# Mutating an antibody Fv against a DUF3467 protein

The target was a DUF3467 domain-containing protein from a Chloroflexota bacterium.

Target: MEADPELITIVEGPPPEFRTVNDEWMYSLLDSARPFFISLCQVRSLKGQILMERCQRTWHAQRSIHLDFPTMSGLRKQLEIVAAKYEALPEGDLLNLWVRHQPQDIQDNMPRRADEDEA

Starting Fv, numbered sequentially along each chain: VH: QVQLVQSGAEVKKPGASVKVSCKASGYTGTNYDVSWVRQAPGQGIEWMGWILLYDGRKNYAQKVQGRVTMTTDRSTSTAYMDLRSLRSDDTAVYYCARDNRPENTISGFFYGMDVWGQGTTVTVSS VL: DVVMTQSPLSLPVTLGQPASISCRSSQSLLDRFGYIYLNWFQQRPGQSPRRLIYKVSNRDSGVPDRFSGSGSGTDFTLKISRVEAEDVGFYYCMQMLNLKGTFGGGTKVEIK

Predicted complex (target, then binder):
Amino acid sequence: MEADPELITIVEGPPPEFRTVNDEWMYSLLDSARPFFISLCQVRSLKGQILMERCQRTWHAQRSIHLDFPTMSGLRKQLEIVAAKYEALPEGDLLNLWVRHQPQDIQDNMPRRADEDEA
Amino acid sequence: QVQLVQSGAEVKKPGASVKVSCKASGYTGTNYDVSWVRQAPGQGIEWMGWILLYDGRKNYAQKVQGRVTMTTDRSTSTAYMDLRSLRSDDTAVYYCARDNRPENTISGFFYGMDVWGQGTTVTVSS
Amino acid sequence: DVVMTQSPLSLPVTLGQPASISCRSSQSLLDRFGYIYLNWFQQRPGQSPRRLIYKVSNRDSGVPDRFSGSGSGTDFTLKISRVEAEDVGFYYCMQMLNLKGTFGGGTKVEIK
Repeated sequence: MEADPELITIVEGPPPEFRTVNDEWMYSLLDSARPFFISLCQVRSLKGQILMERCQRTWHAQRSIHLDFPTMSGLRKQLEIVAAKYEALPEGDLLNLWVRHQPQDIQDNMPRRADEDEA
Repeated sequence: QVQLVQSGAEVKKPGASVKVSCKASGYTGTNYDVSWVRQAPGQGIEWMGWILLYDGRKNYAQKVQGRVTMTTDRSTSTAYMDLRSLRSDDTAVYYCARDNRPENTISGFFYGMDVWGQGTTVTVSS
Repeated sequence: DVVMTQSPLSLPVTLGQPASISCRSSQSLLDRFGYIYLNWFQQRPGQSPRRLIYKVSNRDSGVPDRFSGSGSGTDFTLKISRVEAEDVGFYYCMQMLNLKGTFGGGTKVEIK
């Protein structure tokens, strides 16, 4: 039994939206023995640098850290964070989080697609 | 539960400086932001600025830029607001306020000022 | 540089009747992610301010449901559905777009 992962928890605000990374090098990961997707979510926080540094410390300790987030239904999910980058913006900090997942894991948190309006 | 206790009332002459302290009790961690506002007698609330405890990043209102310094002391959970070159129109009640969020959470947006200090009256008179 | 304008400046209300306070900003408070940085504060006589509403319409814990916030863009409203004696005091809107705050001038609510 593995220990509980470290968490970064979204406690307020809308459910995060994820955008899947579609760069060509990622197709090699899909052909691997354990295929997965990587998606980006962007969240606002005045403490984004602190959270990014916590990710870095956790990875340096060879441990995983997970994003704990709500879906549109209000049920919570956890996905492994594999990269993080902080940006200071005039309207507040932006924390970029890349998560590792299977396709169904973010289905309820995808941005609205333009072609959905034609149905 | 966090409570904020501010230093006592001060009487100052024009040209002097004042340093108001804001101490958190009921420990909630060391990474929080502190905002400062003031309220002149019979007037509305004026935002002065904020400081982030973790890295000392700060943002000041233009009206007090150059005269204010906000600092923190993590070992005592205390924030300070130092206002220099006092004028009579700096007479006000000064308040500190902070958020009460756990360190490892994302609130998505700026939500500060949900816990307030009792206020510190600063009187500037000749 | 965002200017917040409140109206009315004084609002005498009969006990048990509704009250409505308007706040207008000099520019849209909408950020590029679609969020609006507007809060409401209450200050009872002789007390420190207390946050009532954050992000336009979200009530803080312990705030009675007779308080509601609404609005978009540059026009925002705080409503008290049934004014009680404890609601006497000053009410302020505040914006925090670009991490620099501005309060409105305040609205005094009093029982007539």

All structures and binding outcomes here were computed, not measured.

## CDR-H3 along the target's Thr9–Pro14 stretch

Round 1 made VH R101K, a predicted gain. The starting Fv could not be placed reliably, whereas VH Lys101 lay against target Val11 and Glu12 and formed a salt bridge with the latter. Without an earlier pose, lysine's advantage over arginine was unclear. This became the current lead.

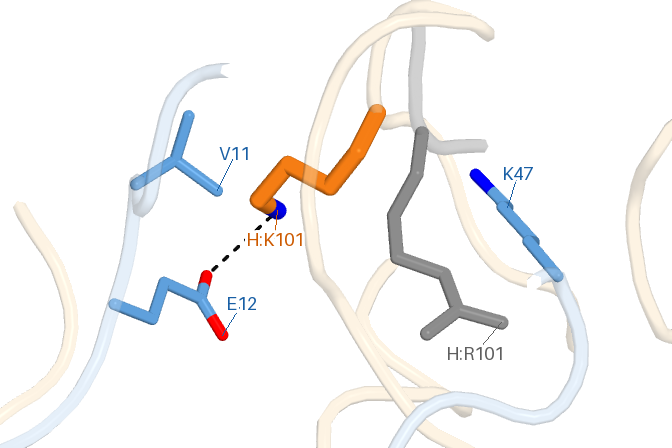
VH R101K near target Val11, Glu12 and Lys47, with the old side chain gray, the new one orange and target residues blue. Here and below, any dashes link polar atoms that lie close in one sampled model; only those that persist from model to model count as bonds in the text.

Round 2 tried VH T105L, which underperformed in silico and was dropped. VH Thr105 had rested on target Thr9 and Val11; the variant had no dependable pose. Threonine may have suited the extended backbone better.

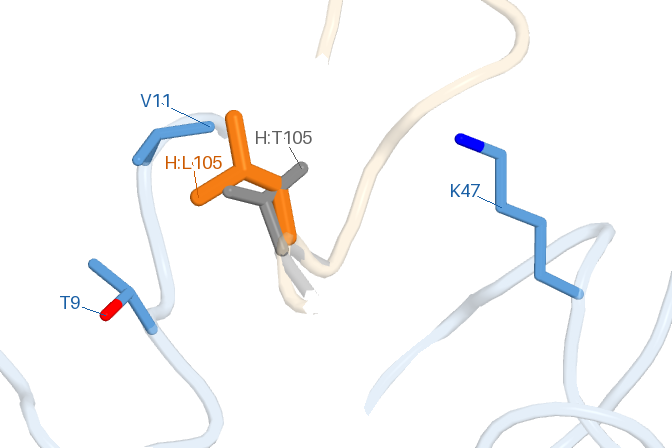
VH T105L beside target Thr9 and Val11.

Round 3 introduced VH G108Q, and predicted binding was far stronger. Glycine had only grazed target Arg44. Glutamine paired backbones with target Glu12, packed against Glu12, Gly13, Val43 and Arg44, and hydrogen-bonded to the Pro14 and Arg44 backbones. It probably filled a gap lined with polar backbone groups, outweighing the lost salt bridge between VH Asp99 and target Lys47. The mutation was kept.

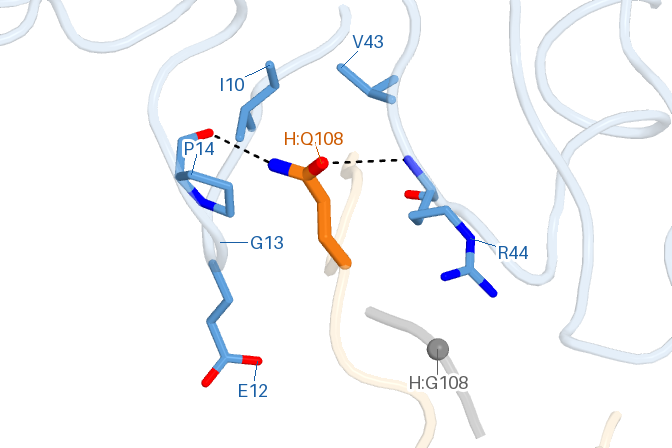
VH G108Q among target Glu12, Gly13, Pro14, Val43 and Arg44, with the old binder laid onto the new pose.

## The loops around target Lys47, Arg44 and Glu12

Round 4 combined VH N31D, Y32K, N104F and F109Y, giving a better predicted binder, and all were carried forward. VH Asp31 packed against target Lys47 and made a backbone hydrogen bond where asparagine had hardly reached, while VH Asp99 regained its salt bridge. VH Phe104 traded backbone pairing with target Thr9 for hydrophobic contact with Ile50 in the helix. VH Tyr109 preserved the earlier packing, and VH Lys32 brought a like charge near target Lys47. No single mutation could be credited.

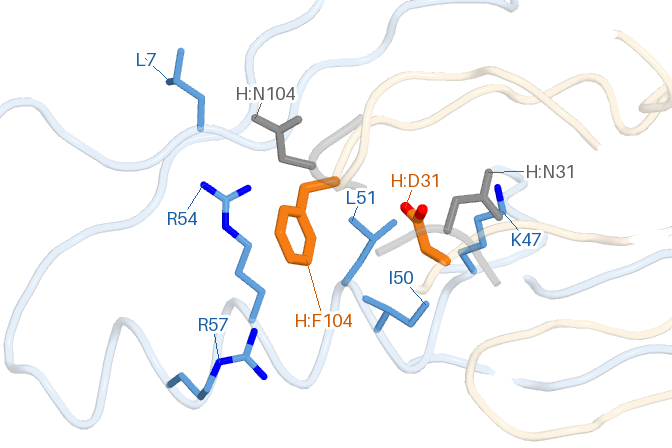
VH N104F and N31D near target Lys47, Ile50, Leu51 and Arg54.

Round 5 made VH D31E and Q108Y with VL R32E and Y37S, a large predicted loss, so the current lead stood. No reliable pose emerged. VL Arg32 had formed a salt bridge with target Glu91, which glutamate would likely repel, and tyrosine probably could not reproduce the hydrogen bonds of VH Gln108.

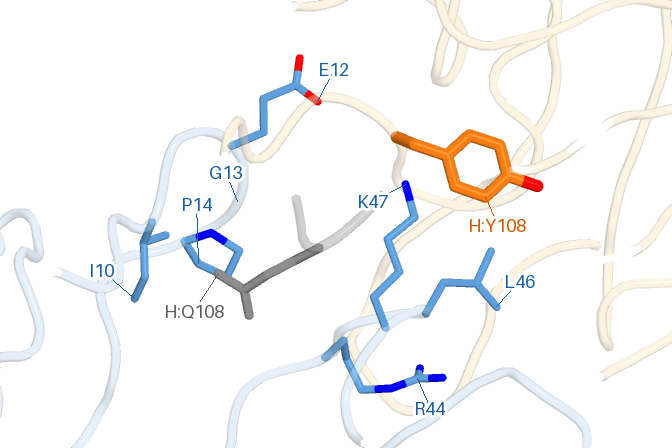
VH Q108Y near target Glu12, Pro14 and Arg44, with the variant laid onto the earlier pose.

In round 6, VH R57K, I106V and Y109R plus VL Y35V left predicted binding far weaker and were discarded. Unlike isoleucine, VH Val106 missed target Ile8 and Leu51 and the backbone bond to Glu12. VL Val35 gave up tyrosine's packing against target Pro14 and Arg44. VH Lys57 kept the salt bridge to target Asp93 and VH Arg109 added one to target Glu12, so charge pairing apparently did not offset the lost packing.

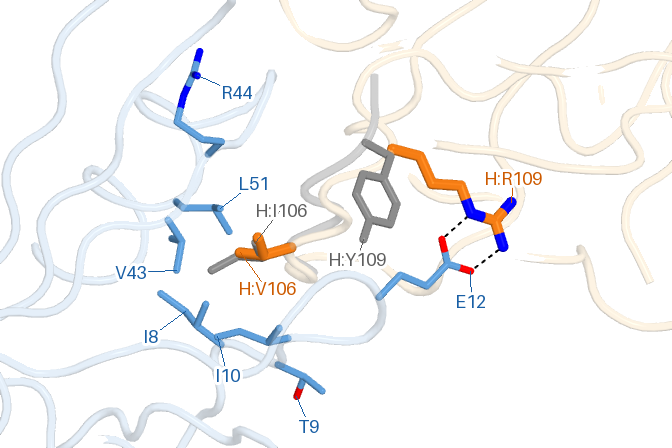
VH I106V and Y109R with target Ile8, Ile10, Glu12, Val43 and Leu51.

Round 7 paired VH D31E with F110L, yielding a poorer predicted binder that was set aside. VH Phe110 had spanned target Arg44, Ser45, Leu46, Glu91 and Gly92, but the smaller leucine reached only Leu46. VH Glu31 touched target Ile50 but lost the backbone hydrogen bond to Lys47. Either mutation could have been responsible.

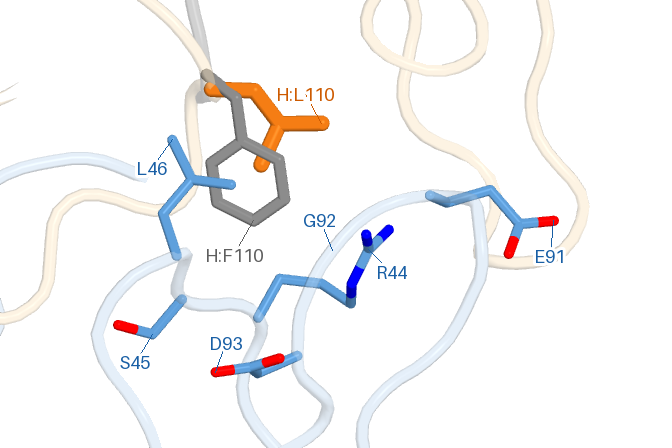
VH F110L beside target Arg44, Leu46 and Glu91.

## CDR-H1 and CDR-H2 near target Leu46 and Gln49

Round 8 brought VH D33I and D55N, which outperformed the current lead in silico and were retained. Both aspartates had only skimmed the target. VH Ile33 now packed against target Leu46 and Lys47, plausibly suiting their aliphatic carbons, and VH Asn55 hydrogen-bonded to target Gln49. Elsewhere, VH Phe104 gained backbone pairing with target Thr9.

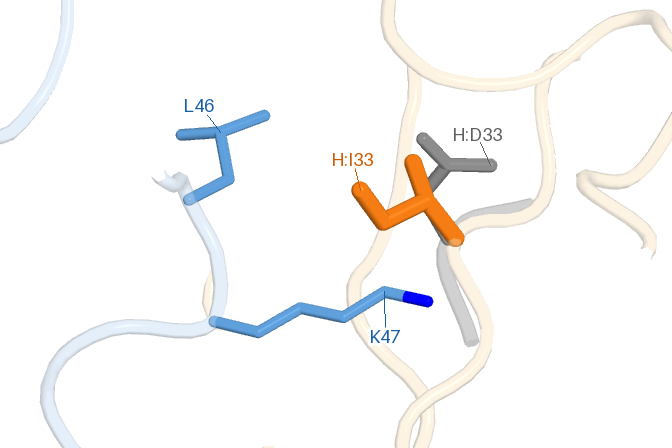
VH D33I next to target Leu46 and Lys47.

## CDR-H3 and the flanking VH and VL loops

Round 9 tested VH F104G, T105S and Y111N with VL N98G, and predicted binding was about unchanged. The glycines largely gave up contact with target Thr9, Leu51, Arg54 and Glu91, while VH Ser105 stayed against target Val11. A new hydrogen bond from VH Asn111 to target Glu12 may have compensated. The current lead stayed.

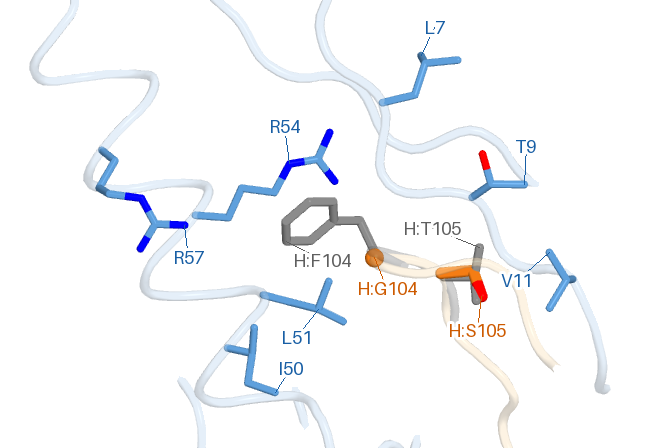
VH F104G and T105S near target Thr9, Val11, Leu51 and Arg54.

Round 10 put VH F104I together with VL D31S, Y37L and Y54F; the set underperformed badly in silico and was rejected. The VL Asp31 salt bridge and VL Tyr37 hydrogen bond to target Arg44 vanished, VL Phe54 hardly reached target Glu12, and VH Ile104 missed target Leu51. Since round 9 had tolerated glycine at VH 104, the VL mutations seemed the likelier cause.

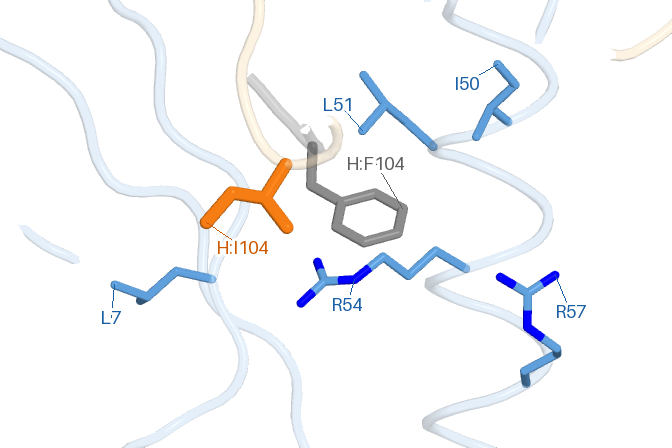
VH F104I facing target Ile50, Leu51 and Arg54.

With VH R57Y, D99E, T105F and Y109G, round 11 produced a much poorer predicted binder, which was not kept. VH Arg57 had bonded to target Tyr86 and Asp93, whereas the uncharged tyrosine leaned on Leu46. VH Gly109 lost the ring that had covered target Glu12 and Gly13. VH Glu99 preserved the salt bridge to target Lys47 and VH Phe105 added contact with target Thr9, evidently too little in return.

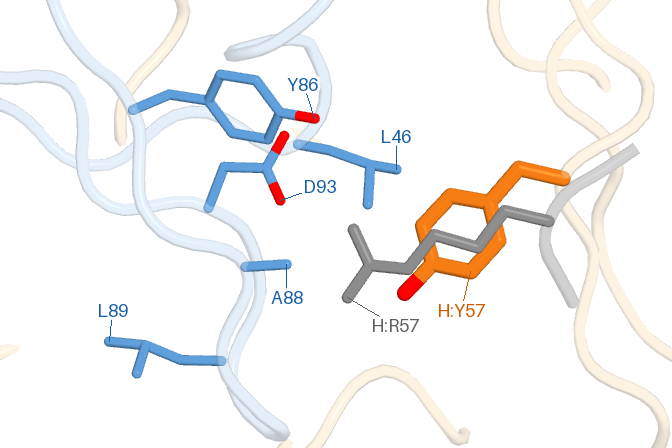
VH R57Y near target Leu46, Tyr86 and Asp93.

Round 12 made VH D31W and R57Y, a large predicted loss that left the current lead in place. The variant could not be positioned with confidence. The replaced residues had formed salt bridges with target Lys47 and Asp93, respectively, which neutral aromatic rings could not supply.

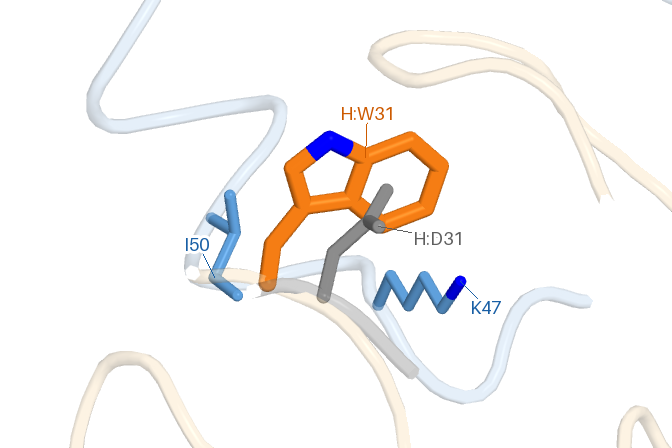
VH D31W beside target Lys47 and Ile50.

Round 13 combined VH L52M, F104V and Q108Y with VL Y35M. Predicted binding was much weaker, and none was adopted. VH Tyr108 lay against target Gly13 and Pro14 without glutamine's hydrogen bonds, consistent with the suspicion from round 5. VL Met35 lost tyrosine's packing against target Pro14 and Arg44, and VH Val104 fell short of target Leu51. VH Met52 did gain firmer contact with target Leu46.

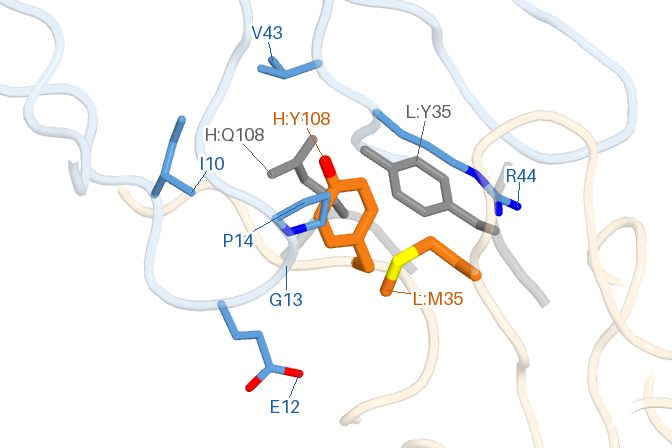
VH Q108Y and VL Y35M around target Glu12, Gly13, Pro14 and Arg44.

## The VL framework near target Glu12, and the edge of CDR-H2

Round 14 introduced VH Y111D and D114A with VL Y37D and Y54R, a predicted gain that became the current lead. VL Tyr54 had simply packed against target Glu12; arginine kept that contact and added a salt bridge. This was a plausible cause, though never isolated. VH Asp111 placed a like charge near the same glutamate, VL Asp37 lost the hydrogen bond to target Arg44, and VH 114 made no steady contact before or after.

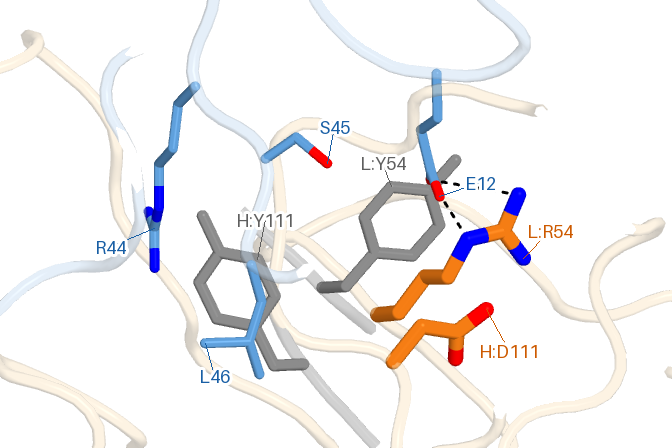
VL Y54R and VH Y111D with target Glu12 and Arg44.

Round 15 tried VH L53I, which left predicted binding essentially level and was not adopted. Neither side chain made lasting contact with the target.

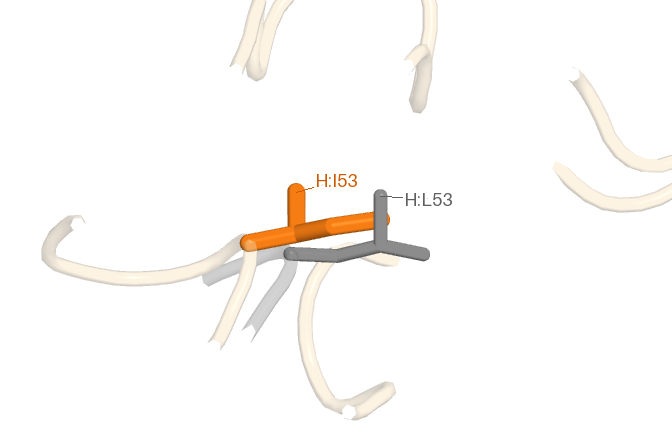
VH L53I, with no target residue close enough to draw.

## What this target wants from a binder

The best design overall came from round 14 and was a far better predicted binder than the start, with a confidently modelled interface. It carried VH N31D, Y32K, D33I, D55N, R101K, N104F, G108Q, F109Y, Y111D and D114A, plus VL Y37D and Y54R.

Final Fv: VH: QVQLVQSGAEVKKPGASVKVSCKASGYTGTDKIVSWVRQAPGQGIEWMGWILLYNGRKNYAQKVQGRVTMTTDRSTSTAYMDLRSLRSDDTAVYYCARDNKPEFTISQYFDGMAVWGQGTTVTVSS VL: DVVMTQSPLSLPVTLGQPASISCRSSQSLLDRFGYIDLNWFQQRPGQSPRRLIRKVSNRDSGVPDRFSGSGSGTDFTLKISRVEAEDVGFYYCMQMLNLKGTFGGGTKVEIK

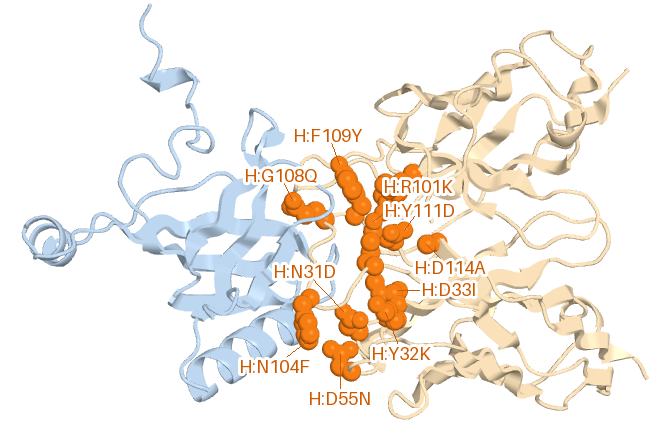
The final complex, with the target pale blue, the binder pale orange and side chains that differ from the start as orange spheres.

The predictions favored a CDR-H3 that paired backbones with target Thr9, Val11 and Glu12, with VH Ile106 filling the hydrophobic patch of target Ile8, Ile10, Val43 and Leu51. Single mutations gave the clearest preferences: glutamine over glycine at VH 108 above all, then lysine over arginine at VH 101 and threonine over leucine at VH 105.

Around that core, they favored complementary charges: VH Lys101 and VL Arg54 for target Glu12, VH Asp31 and Asp99 for target Lys47, VH Arg57 for target Asp93, VL Asp31 for target Arg44, and VL Arg32 for target Glu91. Grouped mutations also suggested an aliphatic residue at VH 33, an amide at VH 55, and aromatic rings at VH 109, VH 110 and VL 35.

The predictions disfavored sets that put tyrosine at VH 108, shrank VH Ile106 or those aromatics, or neutralized or reversed the salt-bridging residues.